The target is a DUF4468 domain-containing protein from Bacteroidaceae, possibly just one domain of it. Its binding site spans strands and loops that mix hydrophobic and polar side chains.

Target sequence: MRTKFLILSFFFCLIAYSQDKGYKMGLWGAYDQHPVVTMNKQTTDGLKYVESSRFISTVKNSSLNDDTKFVPQLGMSITQDSDSVYFDLNVYVNTVDASSVYIYKDSPILIKLSDGEILRLYCNKDVKDNIGTVFSATYNIIRYSVIANYRITPKDILKFKKGITKIRLEVNAEKCDMEFKKYKKDELGQFLLSAYSFVSQELNKQTDFEEGF

Starting 72-residue minibinder: MLTKKEIAKKIKKYFGDEKGFEVLSVTPSNQKLKRKHLALFNMVFKKDGKINFAEVIYDSKKDKSVLVGYLR

Computed backbone of the complex, before any changes:
Amino acid sequence: MRTKFLILSFFFCLIAYSQDKGYKMGLWGAYDQHPVVTMNKQTTDGLKYVESSRFISTVKNSSLNDDTKFVPQLGMSITQDSDSVYFDLNVYVNTVDASSVYIYKDSPILIKLSDGEILRLYCNKDVKDNIGTVFSATYNIIRYSVIANYRITPKDILKFKKGITKIRLEVNAEKCDMEFKKYKKDELGQFLLSAYSFVSQELNKQTDFEEGF
Amino acid sequence: MLTKKEIAKKIKKYFGDEKGFEVLSVTPSNQKLKRKHLALFNMVFKKDGKINFAEVIYDSKKDKSVLVGYLR
């Protein structure tokens, strides 16, 4: 092996590490998920909006109630409206086993922390998908999905350090329960804390760039 | 009848031979499909230096794996 090849290999490792910080931390062990910023935009109303990736629920990290057709995946978003900043728990809910998905404004999500405390948050608007997207043309399967936002304060976000053992949300007027495996390190709570930090940092980076414009 | 572990191995092998495509994990999905011969799995893979999450349908009648979408 030539010295230049060795140097290039180290250089690529440094670049890859810098670009994938959130994902590389868990890659070799148990695929601990770490969030990334997936969207950074200005809304049509002129608000600044930053959104994280969502925690992927699998049989290794969670279980759903037996009758549920819906799979929630949780992330975080931050919005700046002039001098006001607010956060939403950003919840993607999908199904391949129903003909629609809807969540009404003021529908609750319950979040049970490891110490037994329960947070109750409310969906901020009606969301519905009765059109769907082709999931598999080969098997004629349609996926229906919505993104619901539940307003949350930084004070409540910081409670996720305790760990999250269960969530319950209302979808299609039915309970959708997801319990998280207690034999593993709290993945969801740490994911959401990191997401809160990353979306805040990304928003601040945008504000710093625009300073004095 | 193959176990979920055996199916996961088949999926890893099916996609692992593709150049520039490194399968890191395959796990059964919490989502169920109505047809009994179809099973849904989540796959973590690396391509072009980036880690991706995807969904795979395994068809036990055809012994075939189909990549259906990306999750992020």
């Amino acid at each position: 092996m030539r010295t230049k090849f060795l140097i290039l290999s180290f250089f690529f490792c440094l670049i890859a590490y810098s670009q994938d910080k959130g994902y590389k931390m868990g890659l070799w062990g148990a695929y601990d998920q770490h969030p990334v910023v997936t969207m950074n935009k200005q809304t049509t109303d002129g608000l600044k909006y930053v959104e994280s990736s969502r925690f992927i629920s699998t049989v290794k990290n969670s279980s759903l109630n037996d009758d549920t057709k819906f799979v929630p995946q949780l992330g975080m978003s931050i919005t700046q409206d002039s001098d006001s900043v607010y956060f939403d728990l950003n919840v993607y809910v999908n199904t391949v086993d129903a003909s629609s998905v809807y969540i009404y404004k003021d529908s609750p999500i319950l979040i049970k922390l490891s110490d037994g405390e329960i947070l109750r948050l409310y969906c901020n608007k009606d969301v519905k998908d009765n059109i769907g997207t082709v999931f598999s043309a080969t098997y004629n399967i349609i996926r229906y999905s919505v993104i619901a936002n539940y307003r949350i304060t930084p004070k409540d976000i910081l409670k996720f350090k305790k760990g999250i053992t269960k969530i319950r949300l209302e979808v299609n007027a039915e309970k959708c329960d997801m319990e998280f495996k207690k034999y593993k390190k709290d993945e969801l709570g740490q994911f959401l804390l990191s997401a809160y930090s990353f979306v805040s940092q990304e928003l601040n980076k945008q504000t710093d760039f625009e300073e004095g414009f | 009848m193959l176990t979920k572990k055996e199916i996961a191995k088949k999926i890893k092998k099916y996609f692992g031979d593709e150049k520039g495509f490194e399968v890191l994990s395959v796990t059964p999905s919490n989502q169920k499909l109505k047809r009994k011969h179809l099973a849904l799995f989540n796959m973590v893979f690396k391509k072009d230096g980036k880690i991706n999450f995807a969904e795979v349908i395994y068809d036990s009648k055809k012994d075939k794996s189909v990549l259906v979408g990306y999750l992020r």

At the outset, the binder's strands lie against target Phe135 and Tyr139, while its loop reaches target Thr58, Val59, Leu64 and Asn94 through Asp97. Every structure and binding effect described here is computed, not measured. Each mutant is built on and compared with the incumbent, the best design so far, and all swaps are in the binder.

Arg35 to Glu, Phe45 to Tyr and Val68 to Thr: predicted binding deteriorates sharply versus the starting design. Originally, Arg35 rests on target Tyr139 and hydrogen-bonds to its backbone, Val68 meets target Phe135, and Phe45 has no stable contact. The mutant cannot be placed reliably on the target, so damage to those interactions is only an inference.

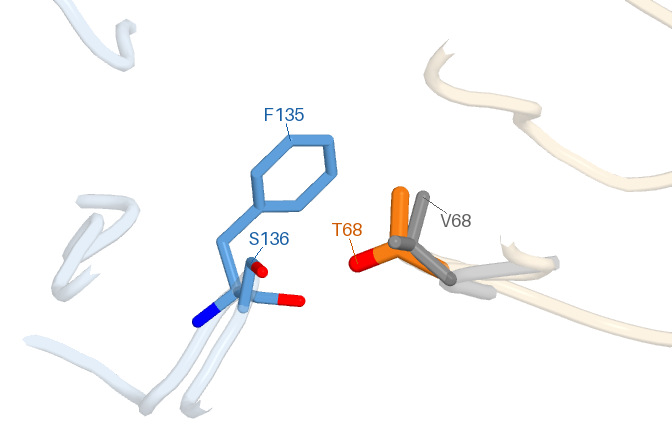
Val68 to Thr near target Phe135 and Ser136, overlaid on the earlier pose, with the old side chain gray, the new one orange and target residues blue. The close-ups each come from a single predicted structure, whose polar contacts are dashed; the description keeps to bonds found in a majority of the models.

With Leu24 to Arg and Gln31 to Lys, predicted binding holds. Position 24 makes no lasting contact either way. Lys31 keeps the hydrogen bond to target Asn94 and contact with Val96, which may explain why its charge is tolerated near target Arg143. The incumbent stays.

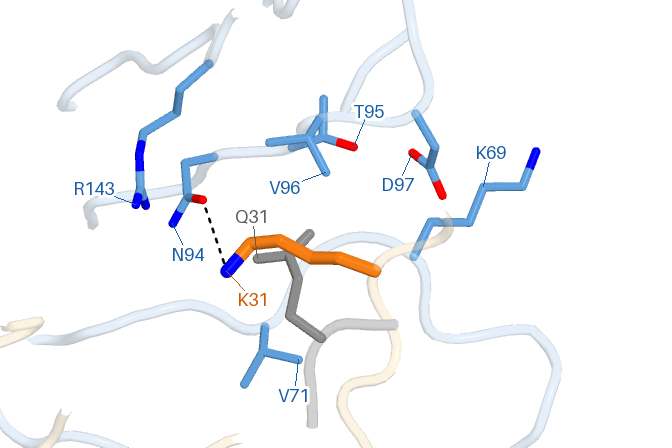
Gln31 to Lys among target Val71, Asn94, Val96 and Arg143.

The pair Asn30 to Leu and Asn52 to Tyr seems to help modelled binding. In the loop, Leu30 gives up hydrogen bonds to target Thr58 and Ser62, but still nestles against Thr58, Val59 and Leu64 and adds Ser57 and Val71. Tyr52 only grazes target Ile15. Leucine plausibly suits this largely hydrophobic patch, though neither swap is tested alone. Both are carried forward.

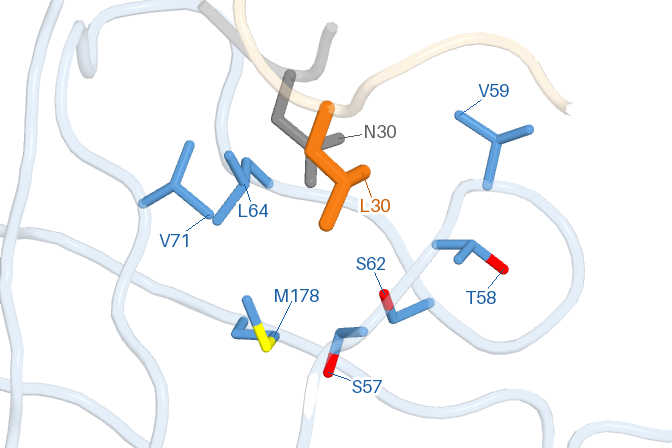
Asn30 to Leu among target Ser57, Thr58, Val59, Leu64 and Val71.

The computed verdict on Leu30 to Asp with Tyr70 to Val is much worse binding. Asp30 hydrogen-bonds to target Ser57 and the Val59 backbone, but of leucine's packing partners it retains only Leu64. Those bonds may not repay the cost of stripping water from a charge. Position 70 trades glancing contacts for one with target Leu14. Neither swap is kept.

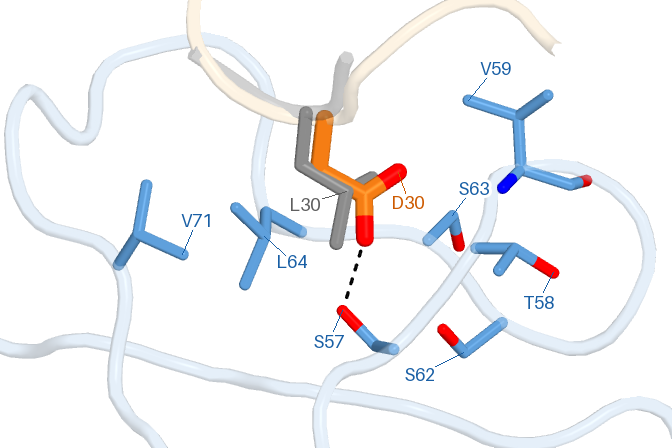
Leu30 to Asp beside target Ser57, Val59 and Leu64.

Once Glu18 to Met and Asn42 to Val are introduced, the predicted interaction persists at about the same strength. Position 18, in the helix, stays out of contact. On the second strand, Val42 settles against target Thr58, which asparagine only brushes, but binder Leu33 leaves target Val96. The incumbent remains.

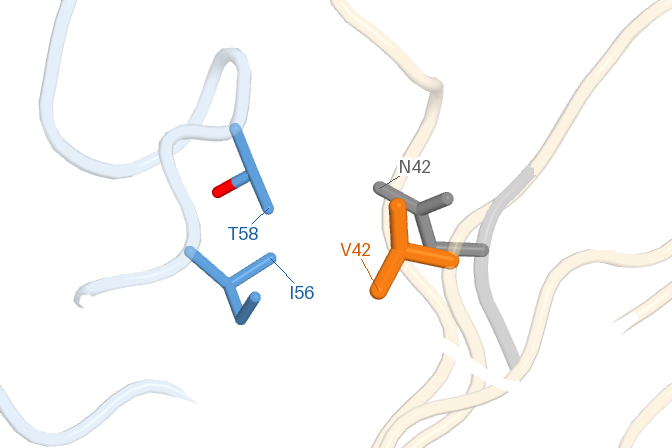
Asn42 to Val near target Ile56 and Thr58.

Arg35 to Tyr and Lys64 to Trp: modelled binding deteriorates versus the incumbent. Tyr35 only skims target Tyr139, losing arginine's close contact and its bond to the backbone. Position 64, previously uninvolved, gains a hydrogen bond to that same tyrosine, apparently too little to compensate.

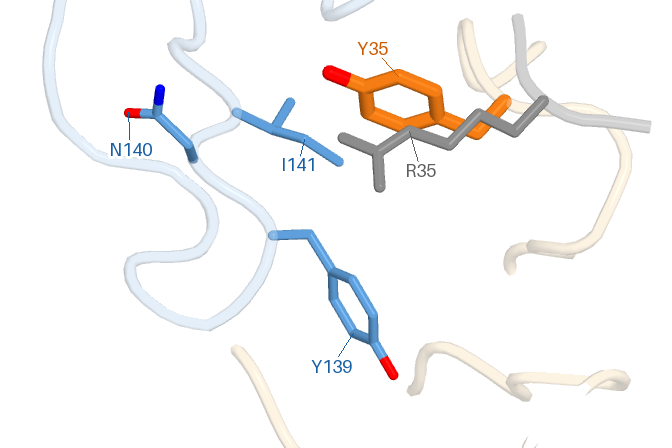
Arg35 to Tyr beside target Tyr139, Asn140 and Ile141.

Expected binding with Glu18 to Leu and Tyr70 to Ile holds steady. Neither new side chain engages the target, and the old tyrosine has only faint contacts to lose. The shifted binder picks up contacts with target Trp28 and Tyr31 without clear benefit, so the incumbent stands.

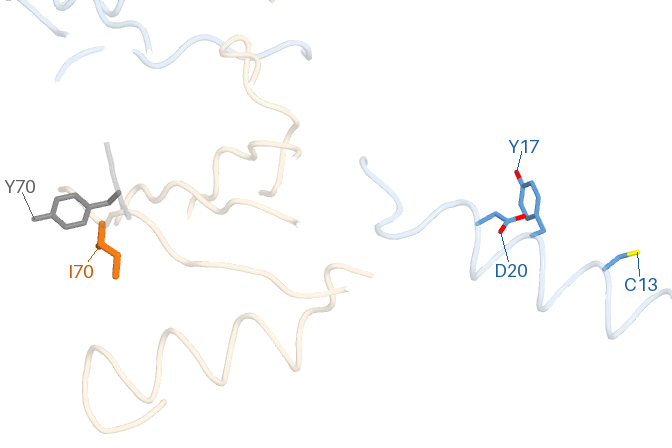
Tyr70 to Ile with target Cys13, Tyr17 and Asp20.

Together, Val68 to Ala, Gly69 to Glu and Leu71 to Tyr appear to help predicted binding. All lie on the fourth strand. The smaller Ala68 still reaches target Phe135. Glu69, replacing a glycine with no stable contact, leans on that ring too and forms a salt bridge with target Arg143. Tyr71 loses leucine's light touch on target Ile56. The new charge pair is a likely contributor, but it is not isolated. This mutant becomes the incumbent.

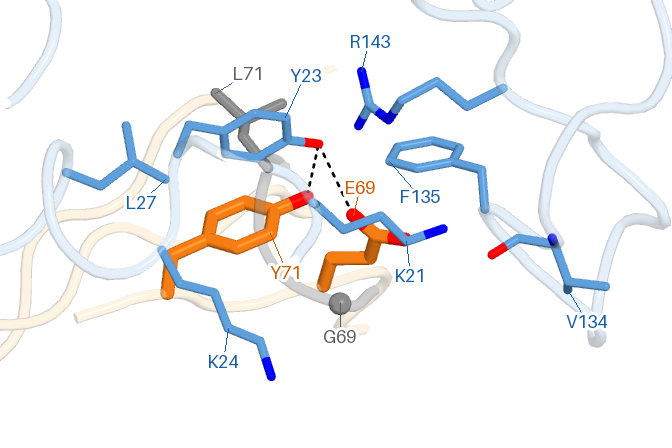
Gly69 to Glu and Leu71 to Tyr, with target residues including Tyr23, Phe135 and Arg143.

For Lys32 to Tyr, Val66 to Ala and Ala68 to Ser, the predicted verdict is greatly worsened binding. Position 32 remains peripheral, but Ala66 loses target Tyr139 and Ser68 loses target Phe135. Binder Glu69 also parts from both its partners, suggesting that the fourth strand needs its nonpolar contacts to stay seated.

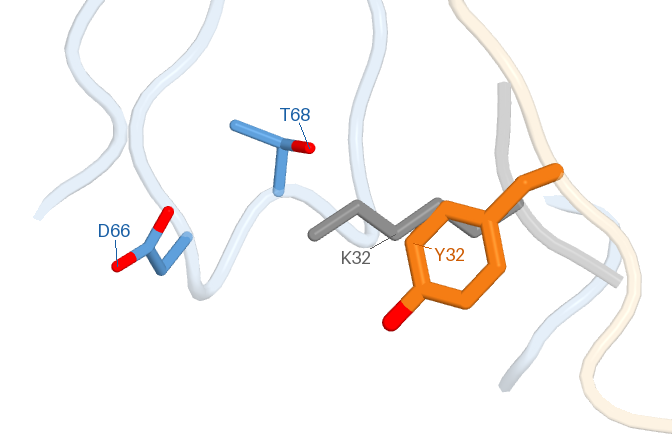
Lys32 to Tyr near target Asp66 and Thr68.

Once Leu30 to Asp, Gln31 to Ile and Tyr71 to Leu are in place, the modelled interaction weakens severely. Asp30 again packs only against target Leu64, and Ile31 cannot make glutamine's hydrogen bond to target Asn94. Position 71 stays unengaged, while binder Glu69 loses its salt bridge. Any of these losses could contribute.

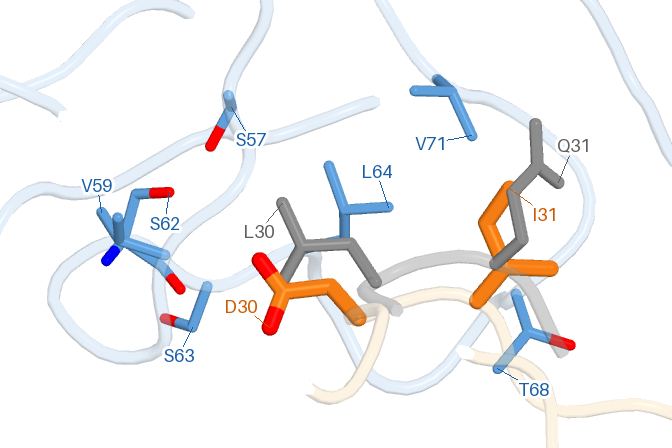
Leu30 to Asp and Gln31 to Ile among target Val59, Leu64 and Val71.

Lys32 to Ser and Ala68 to Trp: computed binding falls far below the incumbent's. Position 32 is marginal before and after. Trp68 loses alanine's contact with target Phe135, and the salt bridge from binder Glu69 breaks as the binder moves. Tryptophan is probably too bulky for this spot.

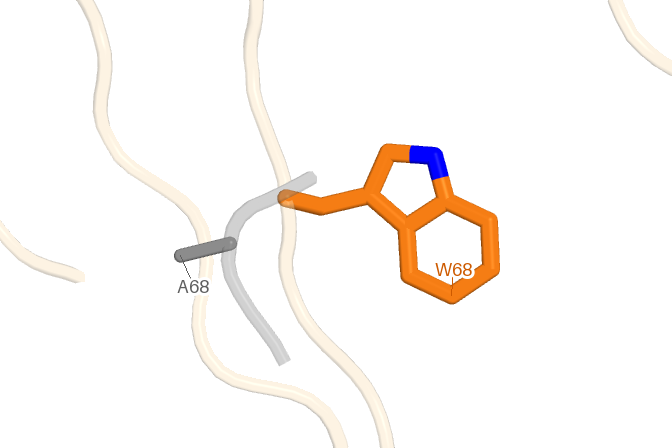
Ala68 to Trp, with the old binder overlaid on the new pose and no target residue near enough to draw.

Predicted binding with Leu30 to Tyr, Lys32 to Tyr and Arg35 to Leu worsens greatly. Tyr30 keeps leucine's partners and adds hydrogen bonds to target Thr58 and Ser62, while Tyr32 stays at the fringe. Leu35, however, loses arginine's hold on target Tyr139. Extra contacts in one place do not guarantee a better design.

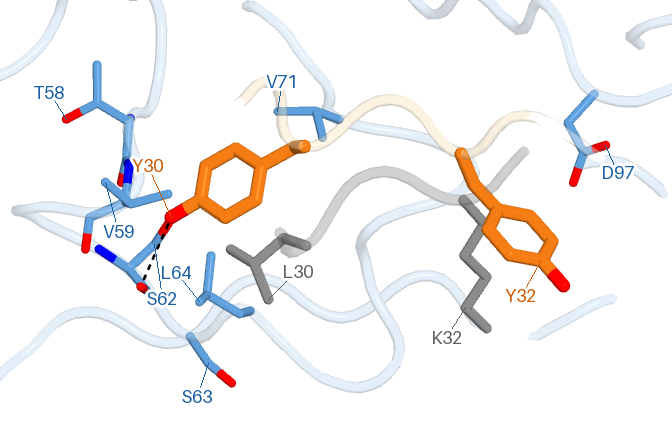
Leu30 to Tyr and Lys32 to Tyr with target Thr58, Ser62, Leu64 and Asp97.

Combining Leu24 to Thr with Ala68 to His seems to hurt modelled binding badly. Thr24 gives up contact with target Tyr31. His68 meets target Ser136 and Tyr139 instead of Phe135, and binder Val66 comes off that tyrosine. A new hydrogen bond to the serine appears a poor exchange for this nonpolar packing.

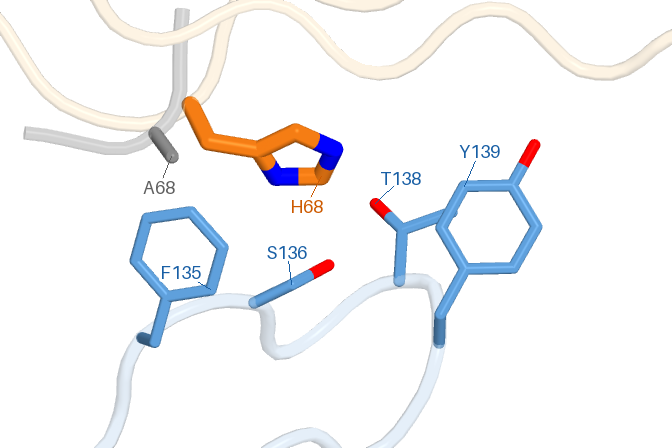
Ala68 to His beside target Phe135, Ser136 and Tyr139.

The computed verdict for Leu30 to Asn with Gln31 to His is worse binding. His31 preserves the hydrogen bond to target Asn94 and glutamine's packing partners. Asn30 hydrogen-bonds to target Ser57 and touches Val71 but loses Val59. This fits a preference for leucine at position 30, though histidine may share the blame.

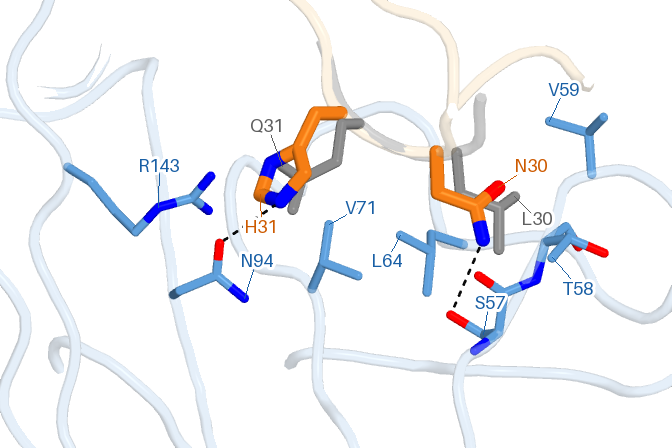
Leu30 to Asn and Gln31 to His among target Ser57, Val59, Val71 and Asn94.

After Leu30 to Thr, Lys34 to Arg and Lys50 to Leu are introduced, the predicted interaction weakens sharply. The shorter Thr30 keeps target Thr58 and Val59 but no longer reaches Ser57 or Leu64. Arg34 adds a salt bridge to its existing partner, target Asp97, without rescuing the mutant. Position 50 remains off the interface.

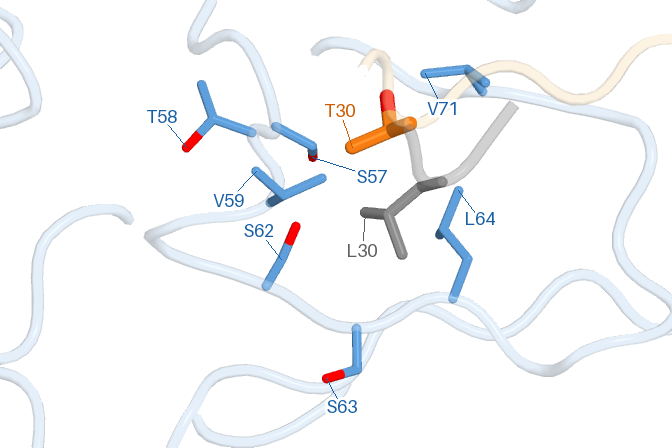
Leu30 to Thr among target Ser57, Thr58, Val59 and Leu64.

Lys34 to His, Asp59 to Thr and Tyr71 to Val: expected binding deteriorates steeply. His34 still meets target Asp97, and position 71 has no firm partner either way. On the third strand, Thr59 loses aspartate's hydrogen bond to target Tyr139, and binder Arg35 and Val66 stop packing against that residue. Disruption of this cluster is a plausible cause.

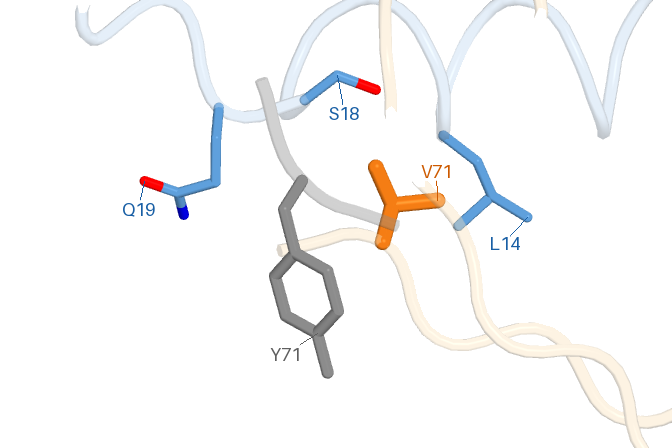
Tyr71 to Val near target Leu14, Ser18 and Gln19, with the old binder overlaid on the new pose.

With Ala68 to Phe and Tyr70 to Gln, modelled binding worsens greatly. Position 70 is unengaged in both designs. Phe68 keeps target Phe135 and adds Ser136, but binder Val66 loses target Tyr139, and binder Glu69 loses target Phe135 and Arg143. The larger ring may lever its neighbours away.

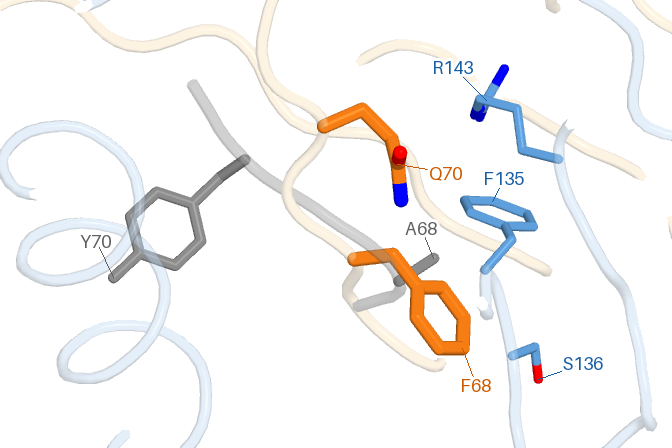
Ala68 to Phe and Tyr70 to Gln near target Phe135, Ser136 and Arg143, with the old binder overlaid on the new pose.

The best design overall carries Asn30 to Leu, Asn52 to Tyr, Val68 to Ala, Gly69 to Glu and Leu71 to Tyr. It is predicted to bind far better than the start, and its interface is modelled with confidence.

Final sequence: MLTKKEIAKKIKKYFGDEKGFEVLSVTPSLQKLKRKHLALFNMVFKKDGKIYFAEVIYDSKKDKSVLAEYYR

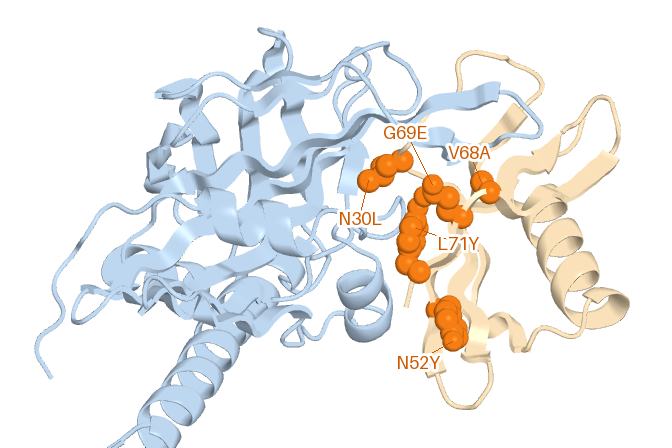
The final complex, with the target pale blue, the binder pale orange and side chains that differ from the start as orange spheres.

Because every mutant combines swaps, the preferences of single positions are inferences. In the binder's loop, the predictions favor leucine at 30, lying against target Val59 and Leu64. Designs with Asp, Asn, Thr or Tyr there all fare worse. Next door, position 31 appears suited to a side chain that hydrogen-bonds to target Asn94, as both glutamine and lysine do.

Around target Phe135, the predictions favor nonpolar packing from binder Leu40, Ile57 and a small residue at 68, with binder Glu55 and Glu69 pairing with target Arg143. Around target Tyr139, they favor keeping hydrogen bonds from binder Arg35 and Asp59, backed by binder Leu38 and Val66. The changes to avoid are polar or bulky side chains at 68, a charge at 30, and swaps that break up the cluster around target Tyr139.